# Mutating a minibinder against EACC1

The site on the effector-associated constant component EACC1, from Luteipulveratus sp. YIM 133132, posed a problem of mixed chemistry. Its helical and loop surfaces set leucines, alanines and a tyrosine among acidic groups and an arginine, so a partner had to cover nonpolar surface without stranding charges away from water. All structures and binding effects described here were inferred by computation, not observed.

Target sequence: MEPTPIQLTIVPGSNRYDEDDERWYGQVAGLRTELASQVGLAPPSPGPPGTKGLLDETIVALGTSGAITATVEIVRMFLARDRTRTVDLVWTDAQGQERRFHATADNASDDTLTPVVESIAKQVASS

Starting 68-residue minibinder: SIIQKILKDRYRDLFDIALAKQERIIFLEKNGLDPKEVERLKAEKKEVEKKIAIVSEQKRIVKEILAQ

Each variant was made from the parent, meaning the best design up to that point.

(1) The p.Leu19Met/p.Glu23Gly variant's predicted grip on the target was far looser than before. In the parent's first helix, Leu19 lay against target Arg32, Leu54 and Leu55, while Glu23 formed a salt bridge with Arg32 and touched Leu41. The variant could not be placed reliably. Glycine removes the charge and tends to destabilize helices, although its effect could not be separated from methionine's.

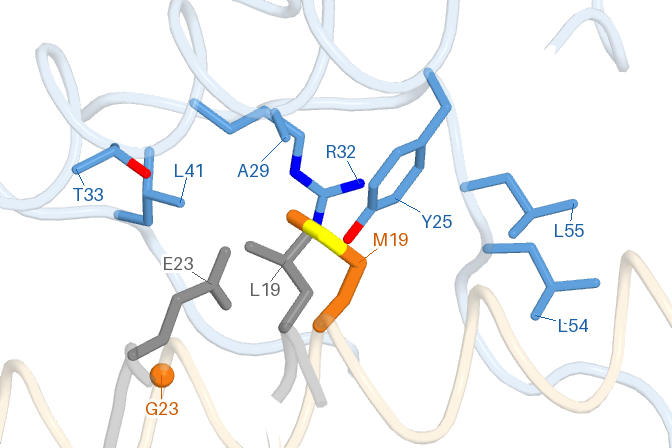
Binder p.Leu19Met/p.Glu23Gly near target Arg32, Leu41, Leu54 and Leu55, with old side chains gray, new ones orange and target residues blue. These views use one predicted model apiece and draw its polar contacts as dashes; the text counts only contacts that most of the models share.

(2) Predicted binding verdict, p.Ile52Leu/p.Glu57Gly in the binder: improved. Neither position, both in the second helix, made a lasting contact with the target before or after mutation, so their contacts did not explain the gain. This variant became the parent.

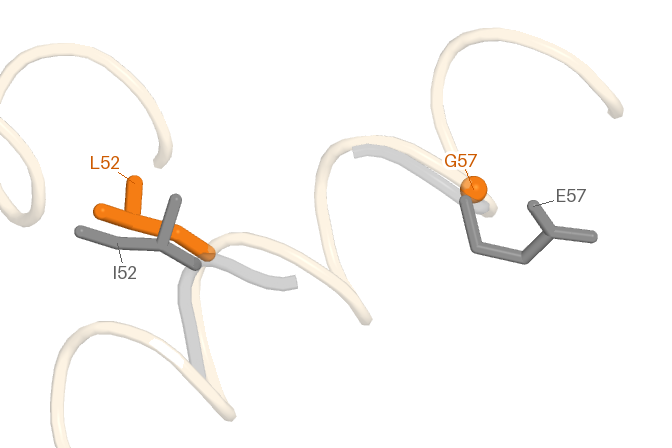
Binder p.Ile52Leu/p.Glu57Gly, with no target residue near enough to draw.

(3) Swapped into the parent, p.Arg12Met/p.Leu19Trp severely impaired modelled binding. On the first helix, Arg12 had rested on target Tyr25, and Leu19 now sat among target Ala29, Arg32, Leu54 and Leu55. No dependable complex emerged for the variant. The indole may have been too bulky for leucine's place, and losing arginine may also have mattered.

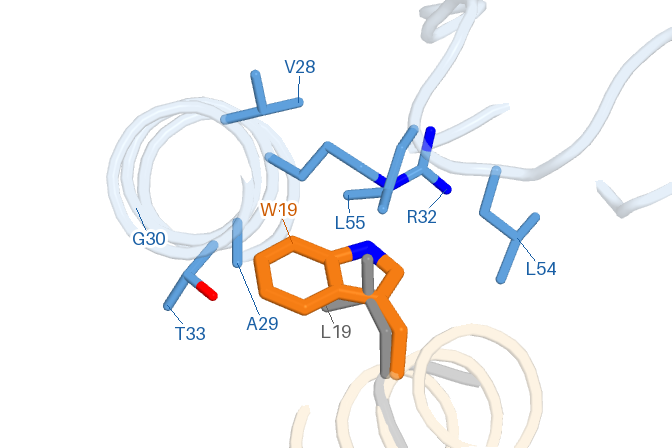
Binder p.Leu19Trp overlaid on the parent's pose, near target Ala29, Arg32, Leu54 and Leu55.

(4) The computed outcome of p.Arg12Met/p.Ile26Val for target engagement was a large loss. The parent's first helix met target Tyr25 through Arg12 and target Ala36 through Ile26, whereas the variant's placement was uncertain. Methionine lacks arginine's charge and valine is a carbon shorter than isoleucine, so either contact could have suffered.

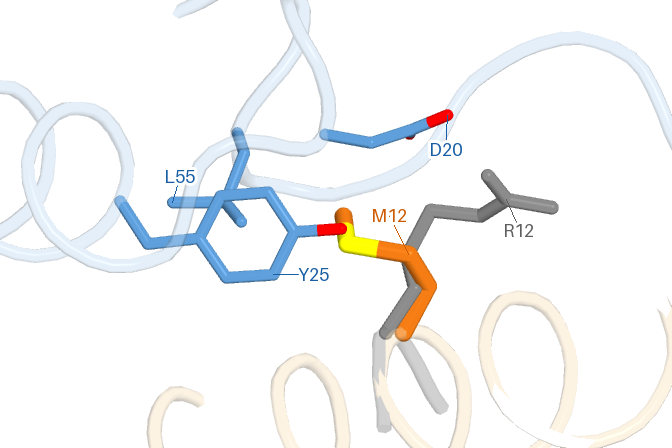
Binder p.Arg12Met overlaid on the parent's pose, near target Asp20, Tyr25 and Leu55.

(5) In the p.Tyr11Asn/p.Phe15Leu variant, predicted recognition of the target was much poorer. Binder Tyr11 had covered target Glu22 and Tyr25, and Phe15, a helical turn along, had covered target Tyr25, Ala29 and Leu55. No convincing bound arrangement remained. Replacing both rings with smaller groups probably removed much of the packing around the target's tyrosine.

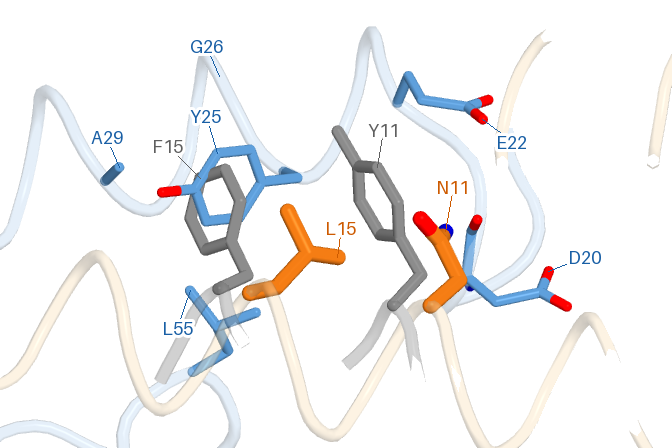
Binder p.Tyr11Asn/p.Phe15Leu near target Glu22, Tyr25, Ala29 and Leu55.

(6) The p.Ser56Lys/p.Lys59Arg variant's modelled grip was looser than the parent's. From the second helix, Ser56 had hydrogen-bonded to target Glu22 and Lys59 had paired with its charge. Arg59 preserved the salt bridge, but Lys56 merely leaned against Glu22. Binder Lys30 also lost its hydrogen bond to the backbone of target Ser37. Extra positive charge apparently did not make up for the lost bonds.

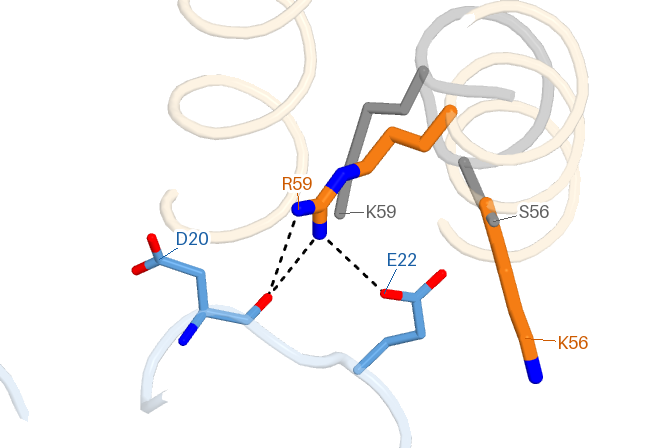
Binder p.Ser56Lys/p.Lys59Arg near target Asp20 and Glu22.

(7) Computed binding verdict, p.Glu23Ala/p.Lys59Asn in the binder: greatly worsened. Binder Glu23 had formed a salt bridge with target Arg32, and binder Lys59 with target Glu22. Neutral replacements could supply neither, which plausibly explained why the variant found no well-defined position on the target.

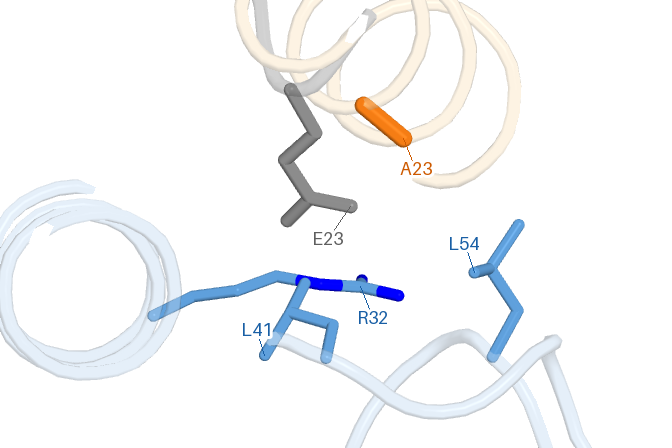
Binder p.Glu23Ala near target Arg32, Leu41 and Leu54.

(8) Introduced into the parent, p.Arg12Phe/p.Lys30Tyr sharply reduced predicted binding. The mutations replaced the arginine lying on target Tyr25 and the lysine bonded to the backbone of target Ser37, and the resulting complex was unreliable. Rigid, neutral rings may have been poor substitutes for these flexible, positively charged side chains.

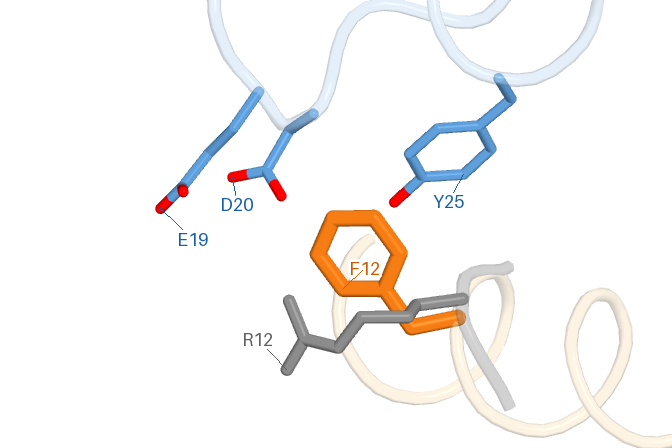
Binder p.Arg12Phe overlaid on the parent's pose, near target Glu19, Asp20 and Tyr25.

(9) The expected outcome of p.Arg12Glu/p.Ala20Val for engagement was a heavy loss. Binder Arg12 had contacted target Tyr25, while Ala20, also on the first helix, only grazed target Leu54. The variant had no trustworthy placement. Reversing the charge near target Asp20 could have caused repulsion, and valine is less suited to helices than alanine.

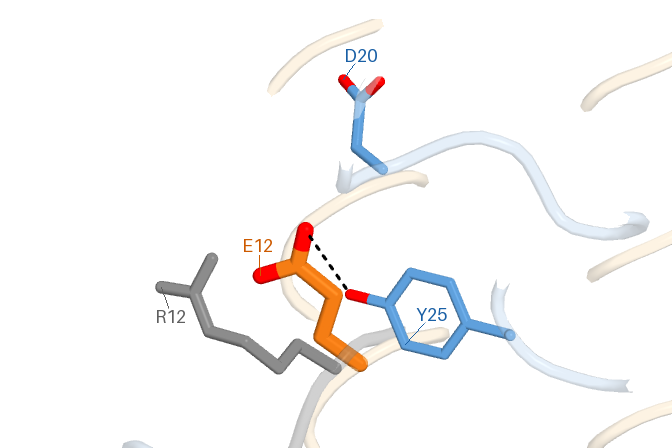
Binder p.Arg12Glu near target Asp20 and Tyr25.

(10) In the p.Tyr11Phe/p.Ile26Leu variant, modelled recognition was far poorer. Both mutations were conservative: one removed the hydroxyl from the ring contacting target Glu22 and Tyr25, and the other shifted a methyl branch beside target Ala36. Even so, no clear binding mode was found. The hydroxyl or the branching may have mattered, but the parent's contacts did not explain so large a loss.

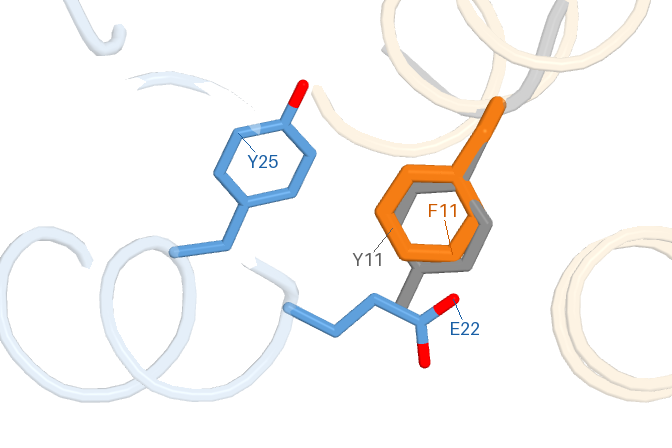
Binder p.Tyr11Phe overlaid on the parent's pose, near target Glu22 and Tyr25.

(11) The p.Glu23Ser/p.Ser56Pro variant's computed grip was much looser than before. It gave up the side chains that bridged to target Arg32 and hydrogen-bonded to target Glu22, and its position on the target was unresolved. Proline, lacking a backbone amide hydrogen, may also have distorted the second helix.

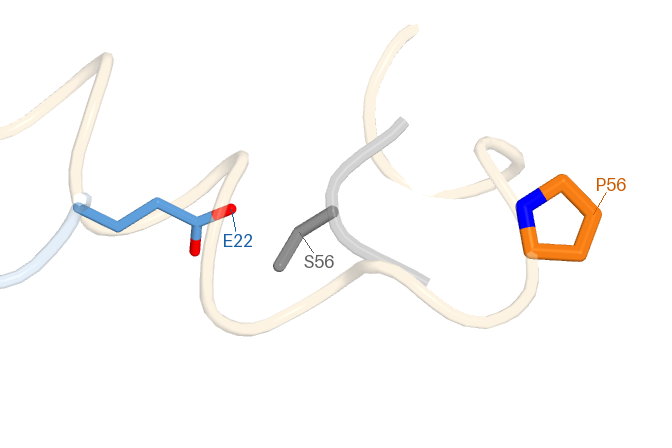
Binder p.Ser56Pro overlaid on the parent's pose, near target Glu22.

(12) Modelled binding verdict, p.Leu19Ile/p.Ile26Phe in the binder: much worse. Binder Leu19 had fitted among target Ala29, Arg32, Leu54 and Leu55, and binder Ile26 against target Ala36. Both replacements were nonpolar, yet no credible complex resulted, suggesting that shape mattered at one or both positions.

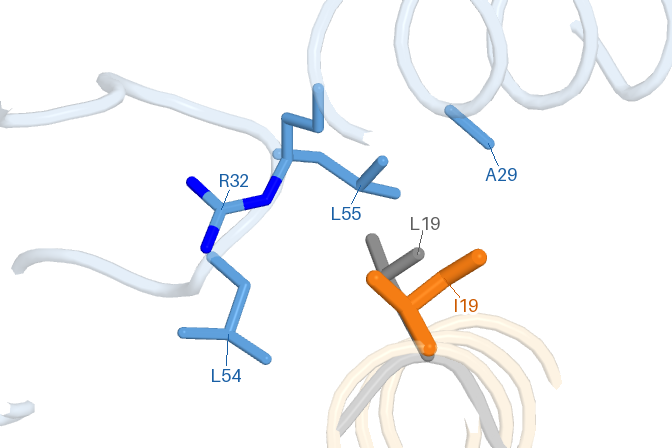
Binder p.Leu19Ile overlaid on the parent's pose, near target Ala29, Arg32, Leu54 and Leu55.

(13) Placed in the parent, p.Arg12Gln/p.Glu23Lys badly impaired computed binding. Glutamine shortened and neutralized the side chain on target Tyr25, while lysine put a positive charge where binder Glu23 had paired with target Arg32. Repulsion was a reasonable suspect, although the complex was too uncertain to show it.

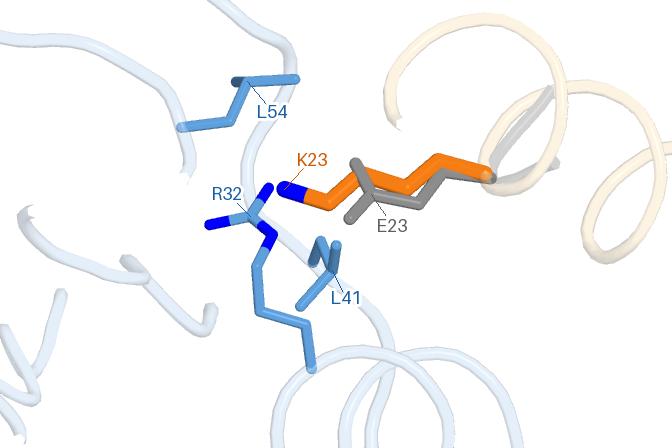
Binder p.Glu23Lys overlaid on the parent's pose, near target Arg32, Leu41 and Leu54.

(14) The predicted outcome of p.Tyr11Gln/p.Ser56His for engagement was a major loss. Binder Tyr11 and Ser56 had approached target Glu22 from different helices, with Tyr11 also touching target Tyr25. The variant could not be positioned with confidence. Glutamine offered no aromatic face, and histidine may have been too large to reproduce serine's hydrogen bond.

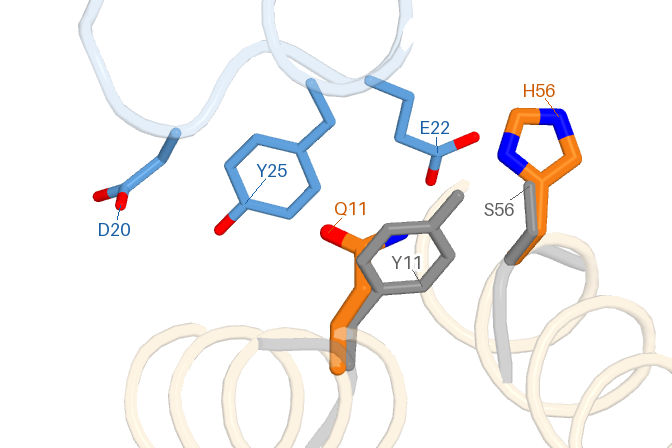
Binder p.Tyr11Gln/p.Ser56His overlaid on the parent's pose, near target Asp20, Glu22 and Tyr25.

(15) In the p.Ala20Leu/p.Gln22Asn variant, predicted recognition was better. On the first helix, Leu20 settled against target Leu54, which alanine had hardly reached. Binder Asn22 hydrogen-bonded to target Thr33, whereas glutamine had lacked a consistent partner. Either the added nonpolar burial or the new polar bond could have helped. This variant became the parent.

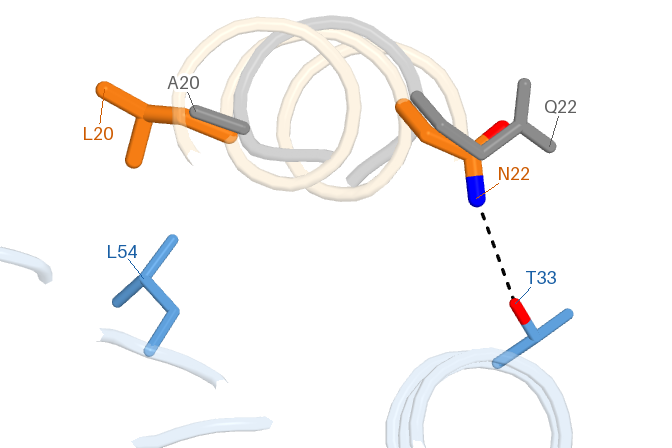
Binder p.Ala20Leu/p.Gln22Asn near target Thr33 and Leu54.

(16) The p.Leu19Ile/p.Ser56Lys variant's expected grip was far looser than the parent's. Binder Ile19 kept leucine's contacts with target Ala29 and Leu54 but lost Leu55. Binder Lys56 made no persistent contact in place of serine's bond to target Glu22, and binder Asn22 lost its bond to target Thr33. Both mutations had appeared in earlier losing pairs, but neither had been tested alone.

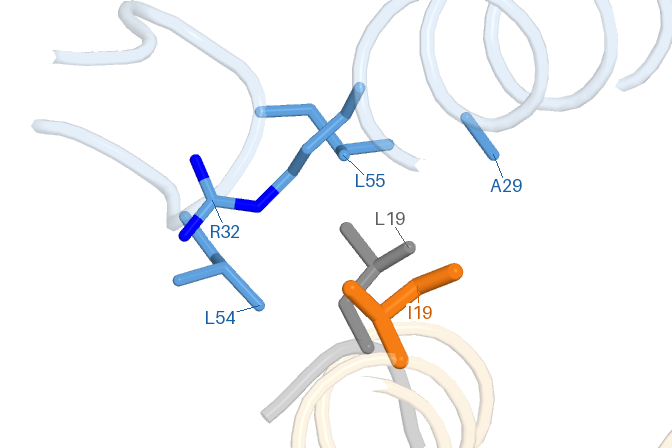
Binder p.Leu19Ile near target Ala29, Arg32, Leu54 and Leu55.

(17) Swapped into the parent, p.Asp16Glu/p.Arg24Glu boosted predicted binding. On the first helix, Asp16 had touched only target Leu54. Glu16 lay along target Gly53, Leu54 and Leu55 and hydrogen-bonded to the backbone of both leucines, probably because its extra methylene brought the carboxylate within reach. Binder Leu19 also regained contact with target Arg32. Position 24 had no regular target partner with either residue, though an indirect effect remained possible. Both mutations were kept.

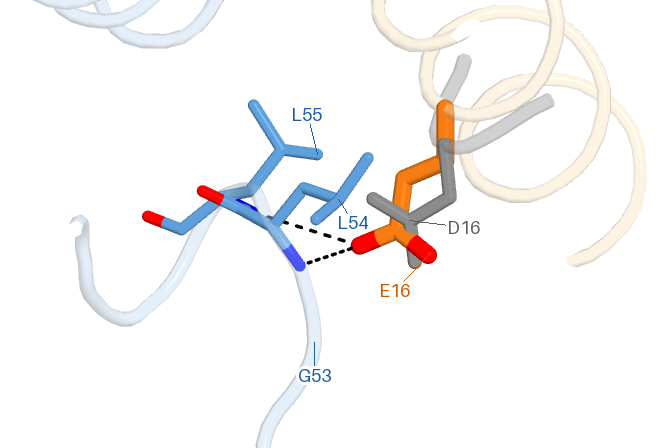
Binder p.Asp16Glu near target Gly53, Leu54 and Leu55.

The best design overall was variant 17, carrying p.Asp16Glu/p.Ala20Leu/p.Gln22Asn/p.Arg24Glu/p.Ile52Leu/p.Glu57Gly. It was predicted to bind far better than the starting design, with a confidently modelled interface.

Final sequence: SIIQKILKDRYRDLFEIALLKNEEIIFLEKNGLDPKEVERLKAEKKEVEKKLAIVSGQKRIVKEILAQ

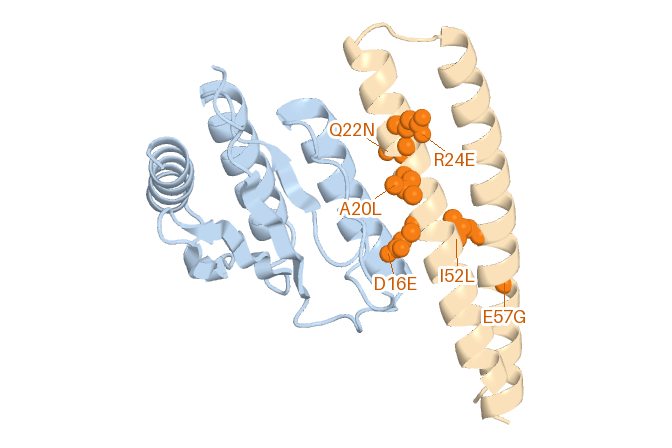
The whole final complex, with the target pale blue, the binder pale orange and side chains that differ from the start as orange spheres.

The predictions favored a first helix with closely fitted packing: Tyr11 and Phe15 around target Tyr25, Leu19 between target Ala29 and the loop bearing Leu54 and Leu55, and Ile26 against target Thr33 and Ala36. Gains accompanied longer side chains reaching that loop, binder Glu16 for its backbone and Leu20 for its nonpolar surface, along with binder Asn22 bonding to target Thr33.

They also favored complementary polar groups around this core. In the final model, binder Lys8, Arg12, Glu23 and Lys59 paired with target Asp20, Asp56, Arg32 and Glu22, respectively. The binder's small Ser56 bonded to target Glu22, and its Lys30 to the backbone of target Ser37.

The predictions disfavored variants that removed the binder's charges at 12, 23, 30 or 59, altered its rings at 11 or 15, reshaped Leu19 or Ile26, or replaced Ser56. Because mutations always came in pairs, these preferences for individual positions remained inferences.